# Fitting a Helical Minibinder to Azurin

The binding site on azurin, a bacterial copper protein, posed a problem of mixed chemistry. Its loops and short helices presented leucine, methionine, alanine and proline alongside polar and charged groups. A binder had to cover the nonpolar surface while compensating any polar group that it removed from water.

Target sequence: MIRTSIHYGLALIVAGLVLTSAPTTAHAQACNAVVQSDDALRYTPQTIEVPRSCKDFTVTLTHSGRLPVLAMGHNWVLAKQSDMAGVARTGMLAGAAQDYIDPADRRVIAHTKVIGGGQAASVSFSVSALQPEETYAFFCTFAGHSPVMQGTLVLK

Starting binder, 64 residues with two helices: MYWNGRPRTPEEERRMDRLYAEQERNQLEFARLAREGKATPRIQKIFEKAQQSIDAQFQEILNQ

This is the structural model for those sequences.
């Protein structure tokens, strides 16, 4: 009876159906996020909450646009919100060959490479790099994008 | 923070600020054209060349 494969979406069965929606703890315990970007200089979502229970956190950046990396490249760069403008400036000076990140910039907590339309990239970072009372920004350092391509990340 | 082991001059800093602002304007305009369905291959190439020109100017400053 319990082995009834509900191939047709019929879940017979958990009698008494207090069906609890499954405990929502999976979202609170998820140690990853997917961030979509596009040809209109948008991130979705624009807020990331990192559970304090995570040892490491992984971000996967996707690019749903059609434009190539040289024209409309995006990365995902994490720094303190107060550092975003400076990181974007040094990233622009580092140029496309360095994925718009100066590798010596110690304000950068984590970053992906720059991707174009239809591509994806991931990065993992230690949650111990985050402070509970600090506000973090994630942003694109492709030249000229960060004033509009940004979001917030908080440790919860 | 120094390129080539020397501090940047105030003129070099102003030139960098202008290049950064130009890049921002270009990318905002290109994104607007893309939202309107006007990022044709010809338009895309114009903005790619403008990007490459600005990147080369940054490299010129870095190599001074």
């Amino acid at each position: 009876m319990i082995r009834t494969s509900i191939h047709y979406g019929l879940a017979l069965i958990v009698a008494g159906l207090v069906l609890t929606s499954a405990p929502t703890t999976a979202h609170a315990q998820a140690c990853n996020a997917v961030v979509q970007s596009d040809d209109a200089l948008r991130y979705t979502p624009q807020t990331i909450e990192v559970p304090r229970s995570c040892k490491d956190f992984t971000v996967t950046l996707t690019h749903s646009g059609r434009l190539p990396v040289l024209a409309m490249g995006h990365n995902w760069v994490l720094a303190k919100q107060s550092d975003m403008a400076g990181v974007a400036r040094t990233g622009m000076l580092a140029g496309a060959a360095q994925d718009y990140i100066d590798p010596a910039d110690r304000r950068v907590i984590a970053h992906t490479k720059v991707i174009g339309g239809g591509q994806a990239a991931s990065v993992s970072f230690s949650v111990s790099a985050l402070q509970p009372e600090e506000t973090y920004a994630f942003f694109c350092t492709f030249a000229g994008h960060s004033p509009v391509m940004q979001g917030t990340l908080v440790l919860k | 923070m120094y390129w080539n082991g020397r501090p940047r001059t105030p003129e070099e800093e102003r030139r960098m600020d202008r290049l950064y602002a130009e890049q921002e304007r270009n990318q905002l305009e290109f994104a607007r054209l893309a939202r309107e369905g006007k990022a044709t291959p010809r338009i895309q190439k114009i903005f790619e060349k403008a990007q490459q020109s600005i990147d080369a100017q940054f490299q010129e400053i870095l190599n001074q």

All structures and outcomes described here were computed predictions, not experimental measurements. Each mutation was made in the binder and compared with the parent sequence, meaning the best design up to that point.

## Mutant 1: p.Asp17Val

Compared with the parent sequence, p.Asp17Val produced far looser predicted binding. Asp17, in the binder's first helix, had formed a salt bridge with target Arg89. Valine has no charge to offer, and the mutant could not be placed reliably on azurin, suggesting that the ion pair helped anchor the helix. Asp17 was retained.

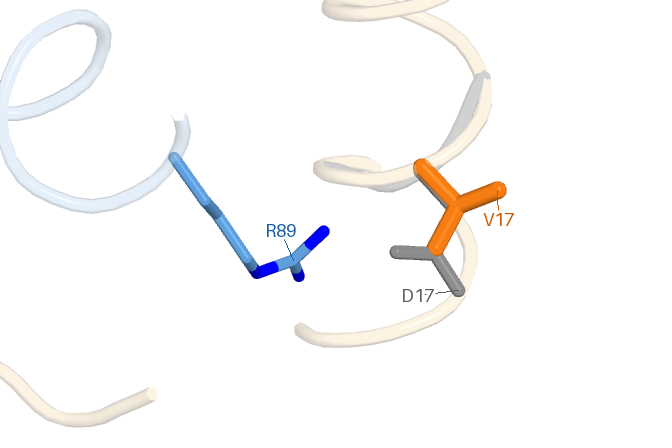
The p.Asp17Val mutant is overlaid on the parent pose near target Arg89, with the old side chain gray, the new one orange and the target residue blue. Each close-up shows one of several predicted models, with close polar atoms joined by dashes; the text follows the consensus of the predictions, so the two can differ.

## Mutant 2: p.Glu24Asp

For p.Glu24Asp, the prediction was greatly weakened binding relative to the parent sequence. Glu24 in the first helix had rested against target Pro147, whereas the mutant had no dependable binding arrangement. Aspartate keeps the charge but is one methylene shorter, so reach probably mattered. Glu24 stayed.

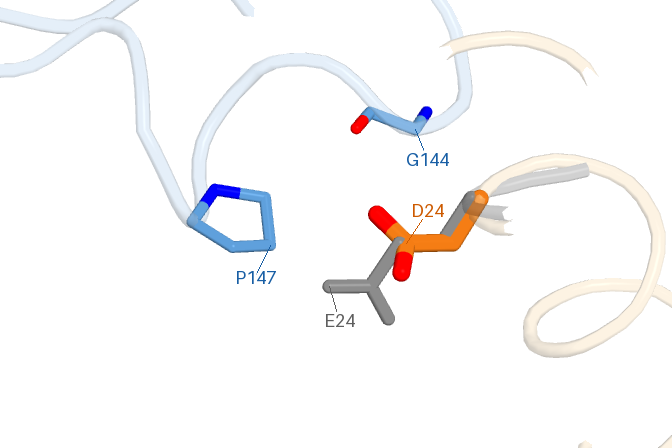
The p.Glu24Asp mutant is overlaid on the parent pose beside target Gly144 and Pro147.

## Mutant 3: p.Gln44Thr

The p.Gln44Thr mutant was predicted to bind far better than its parent. In the second helix, glutamine had contacted target Leu67 and Pro68; threonine kept only Pro68. Elsewhere, binder Gln27 gained a hydrogen bond to the backbone of target Ala71 and binder Glu24 reached target Gly144, although binder Gln23 left target Met92. The shorter side chain may have let the helices settle more favorably. This mutant became the parent sequence.

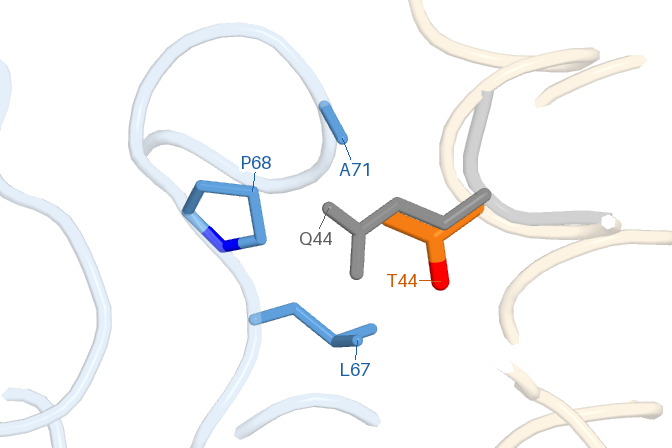
The p.Gln44Thr site is shown with target Leu67, Pro68 and Ala71.

## Mutant 4: p.Ala39Gln

Against the new parent, p.Ala39Gln was computed to be worse. Both alanine and glutamine, in the loop between the binder's helices, lay against target Leu67, so the contacts did not explain the decline. Ala39 was kept.

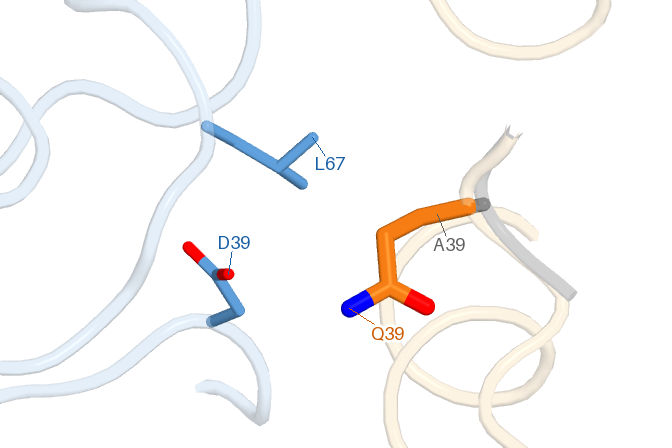
The p.Ala39Gln site is shown with target Asp39 and Leu67.

## Mutant 5: p.Glu48Lys

Introducing p.Glu48Lys gave much looser modelled binding than the parent sequence. Glu48 in the second helix had leaned on target Leu70, and with lysine no reliable complex emerged. Charge reversal may have been unfavorable, although the glutamate had no salt bridge with azurin to lose. The mutation was dropped.

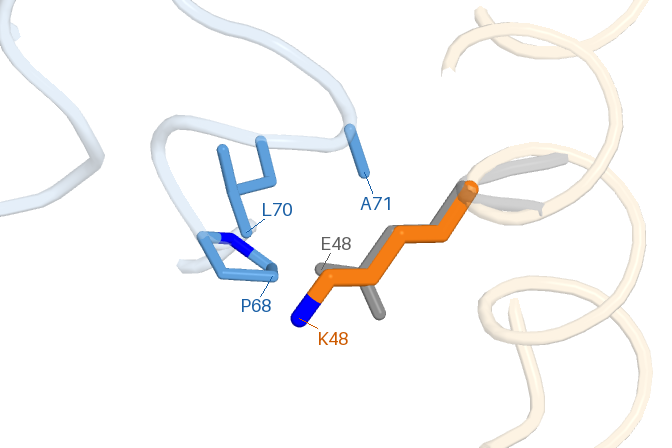
The p.Glu48Lys mutant is overlaid on the parent pose near target Pro68, Leu70 and Ala71.

## Mutant 6: p.Met1Gln

With p.Met1Gln, predicted binding was essentially unchanged. Either residue at the binder's amino terminus only grazed target Thr90, and the loss of contact between binder Glu24 and target Gly144 carried no evident cost. The parent sequence kept Met1.

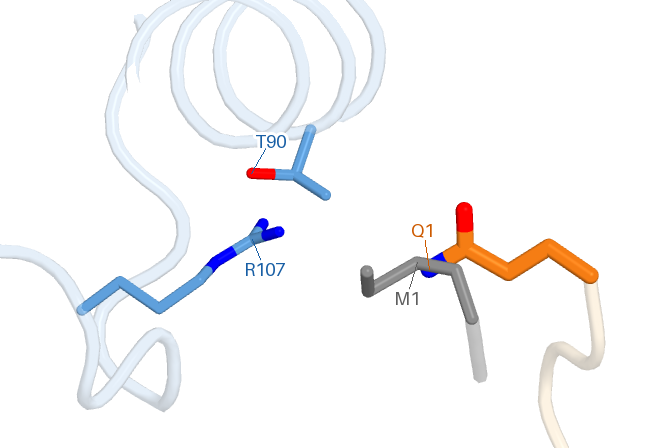
The p.Met1Gln site is shown with target Thr90 and Arg107.

## Mutant 7: p.Arg8Leu

The p.Arg8Leu mutant bound better than its parent in the prediction. Like arginine, leucine at this binder loop position only brushed target Leu93. Binder Met1 gained contact with target Arg89, while binder Glu24 and Gln27 lost target Gly144 and Phe142, respectively. Removing a positive charge may have eased the approach to target Arg89, but the contacts gave no clear explanation. The mutation was carried forward with Thr44.

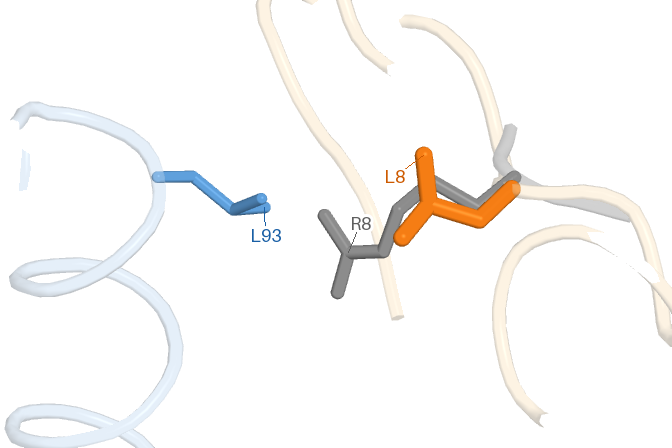
The p.Arg8Leu site is shown with target Leu93.

## Mutant 8: p.Gln27Leu

Set against the parent sequence, p.Gln27Leu was computed to be far worse. Gln27 in the first helix had hydrogen-bonded to target His145 and the backbone of target Ala71, while touching target Ala143. Leucine contacted target Gly144 and His145 but could form no such bonds. Binder Tyr20 also lost its hydrogen bond to target Ser146, and binder Glu24 and Leu28 left target Pro147 and Val148. The amide apparently held this stretch of helix in register, and it was retained.

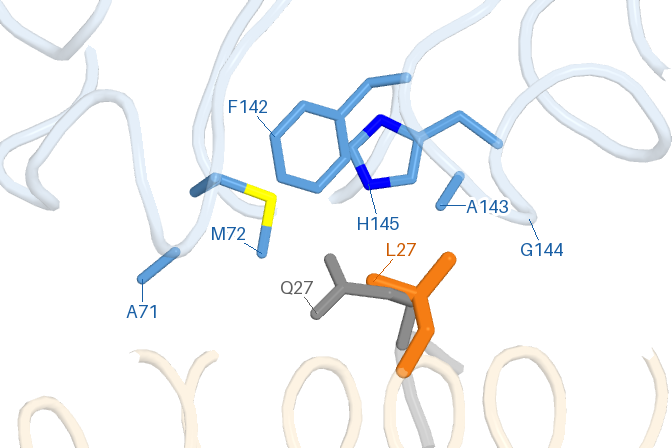
The p.Gln27Leu site is shown with target Ala71, Met72 and Phe142 through His145.

## Mutant 9: p.Asp55Ile

Relative to the parent, p.Asp55Ile produced far looser predicted binding. Asp55 in the second helix had nestled against target Tyr100 and hydrogen-bonded to it, whereas isoleucine scarcely reached it. Among other changes, the bond from binder Gln27 to target Ala71 disappeared. A carboxylate can accept a hydrogen bond from tyrosine and a hydrocarbon cannot, which plausibly explained the penalty. Asp55 stayed.

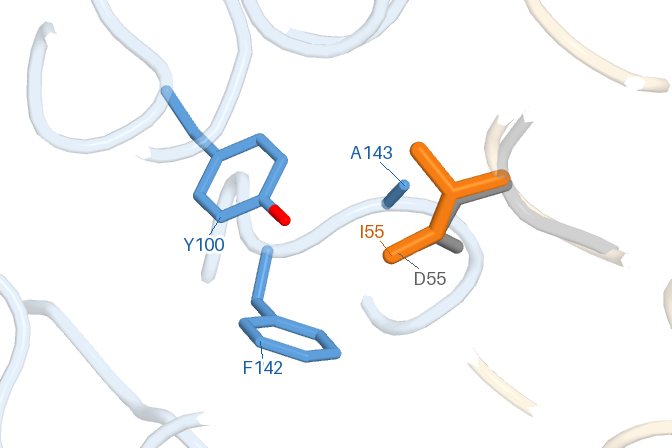
The p.Asp55Ile site is shown with target Tyr100, Phe142 and Ala143, with the parent overlaid on the mutant pose.

## Mutant 10: p.Glu48Phe

For p.Glu48Phe, the prediction was weakened binding. Phenylalanine preserved the contact with target Leu70, and binder Gln51 gained a hydrogen bond to that residue's backbone. However, binder Gln27 and Asp55 lost their bonds to target Ala71 and Tyr100, and binder Thr44 left target Pro68. The bulky ring may have disturbed these surrounding interactions. Glutamate, favored over both lysine and phenylalanine, was kept.

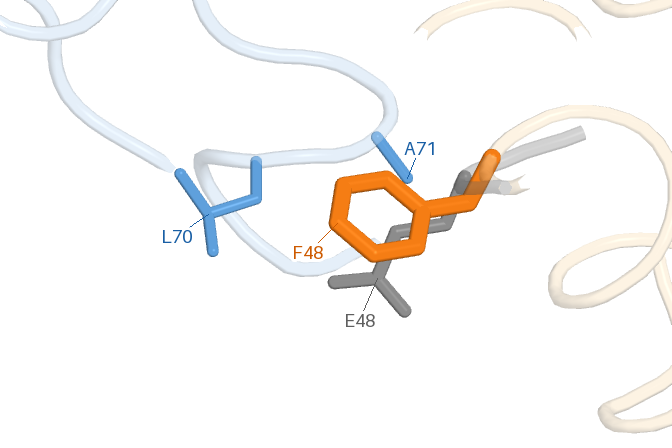
The p.Glu48Phe site is shown with target Leu70 and Ala71.

## Mutant 11: p.Gln23Trp

The p.Gln23Trp mutant was predicted to bind worse than its parent. Tryptophan in the first helix met target Met92 and Ala143, as glutamine had, and binder Glu48 gained contact with target Ala71. The larger ring thus found no new partner, though the contacts left the decline unexplained. Gln23 remained.

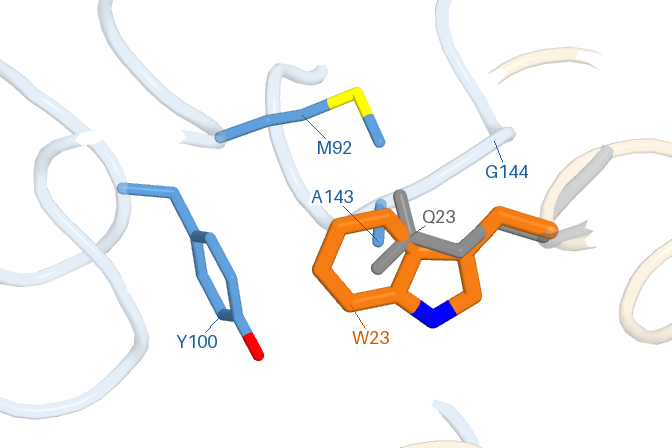
The p.Gln23Trp site is shown with target Met92, Tyr100, Ala143 and Gly144.

## Mutant 12: p.Phe30Leu

Against the parent sequence, p.Phe30Leu was computed to be better. Leucine in the first helix covered the same nonpolar patch as phenylalanine: target Leu67, Ala71 and Met72. Binder Thr44 now reached target Leu67, and binder Glu48 reached target Ala71, suggesting that the smaller side chain let the second helix approach. Leu30 joined Leu8 and Thr44 in the parent.

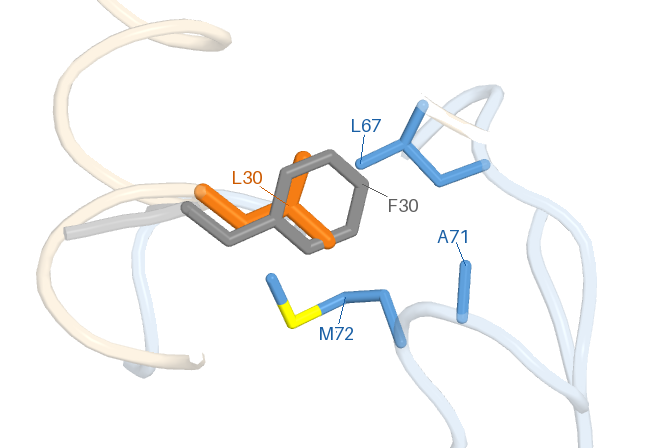
The p.Phe30Leu site is shown with target Leu67, Ala71 and Met72.

## Mutant 13: p.Trp3Arg

Compared with this parent, p.Trp3Arg gave looser modelled binding. Trp3, in the binder's opening loop, had spread across target Thr90, Leu93, Ala94 and Asp102. Arginine made no lasting contact, and binder Met1 and Met16 lost target Thr90 and Arg89, respectively. A broad ring probably suited this surface better than a flexible cation. Trp3 was retained.

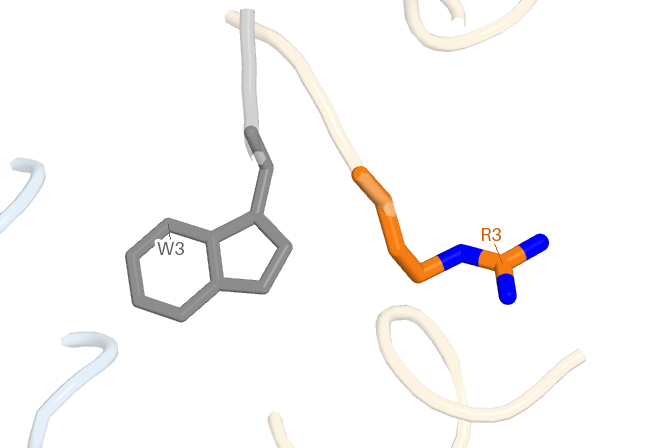
The p.Trp3Arg site is shown with the parent overlaid on the mutant pose and no target residue near enough to draw.

## Mutant 14: p.Asp17Trp

With p.Asp17Trp, predicted binding was greatly weakened. The salt bridge to target Arg89 vanished, and tryptophan found no stable partner. The binder shifted, gaining contacts at its Gln27 and Leu30 but losing others at its Met1 and Trp3. Since valine had also fared badly, the missing charge was a likelier cause than size. Asp17 again stayed.

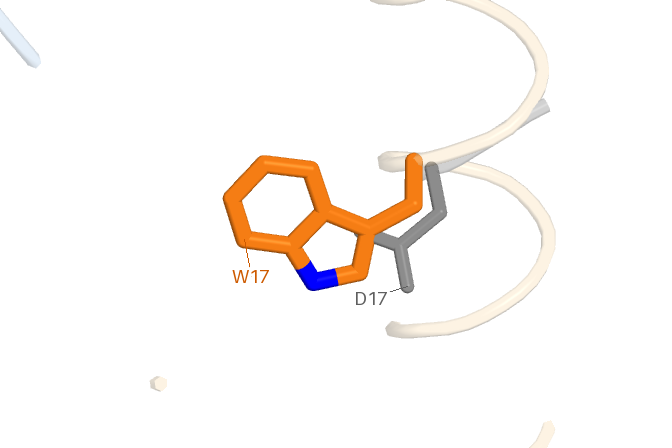
The p.Asp17Trp site is shown with the parent overlaid on the mutant pose and no target residue within drawing range.

## Mutant 15: p.Gln51Ala

The p.Gln51Ala mutant was predicted to bind about as well as its parent. Gln51 in the second helix had contacted target Ala143, while alanine merely skimmed target Leu70. Other contacts rearranged, perhaps in compensation, including a new hydrogen bond from binder Gln23 to the backbone of target Ala143. The mutation was not adopted.

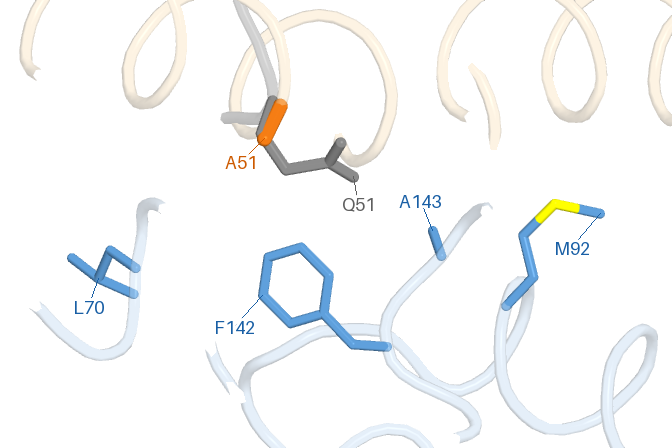
The p.Gln51Ala site is shown with target Leu70, Met92, Phe142 and Ala143.

## Mutant 16: p.Ile61Val

Set against the parent sequence, p.Ile61Val was computed to be worse. Ile61, near the end of the second helix, had rested on target Leu93; valine made no persistent contact. Binder Gln51 also exchanged its contact with target Ala143 for a hydrogen bond to target Tyr100. Valine, one carbon smaller, probably lacked the necessary reach, and Ile61 was kept.

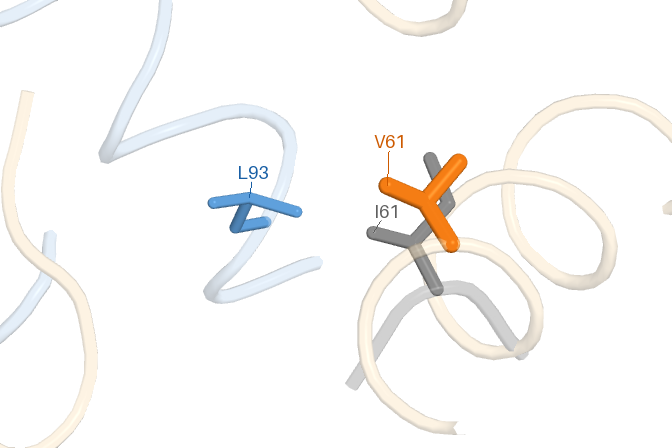
The p.Ile61Val site is shown with target Leu93.

## The resulting design

The best design overall combined p.Arg8Leu, p.Phe30Leu and p.Gln44Thr. It was predicted to bind far better than the starting binder, with a confidently modelled interface.

Final sequence: MYWNGRPLTPEEERRMDRLYAEQERNQLELARLAREGKATPRITKIFEKAQQSIDAQFQEILNQ

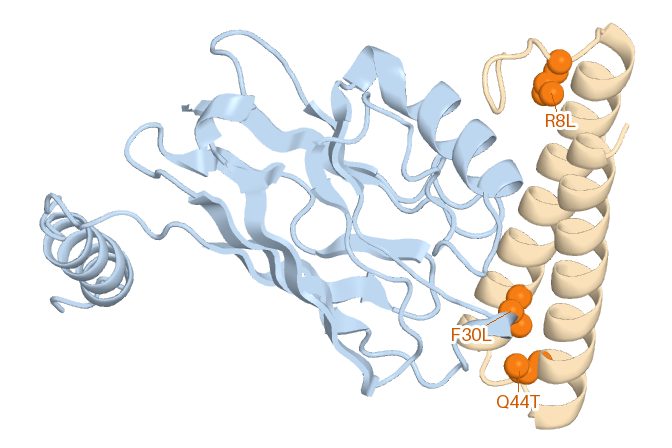
The final complex is shown with azurin pale blue, the binder pale orange and the side chains that differ from the start as orange spheres.

## What azurin asked of a binder

The predictions favored specific polar partners: binder Asp17 for target Arg89, binder Gln27 for target His145 and the Ala71 backbone, and binder Asp55 for target Tyr100. Every hydrophobic replacement tried at these positions carried a large predicted penalty.

Elsewhere, they favored side chains sized to the local surface. Near target Leu67 and Pro68, the binder did better with the smaller Leu30 and Thr44, while around target Leu93 it benefited from the broad Trp3 and the reach of Ile61. Leucine was preferred to arginine at binder position 8, and positions 1 and 51 tolerated the substitutions tried.

The predictions argued against shortening binder Glu24, placing lysine or phenylalanine at position 48, and enlarging positions 23 and 39 to tryptophan and glutamine, respectively.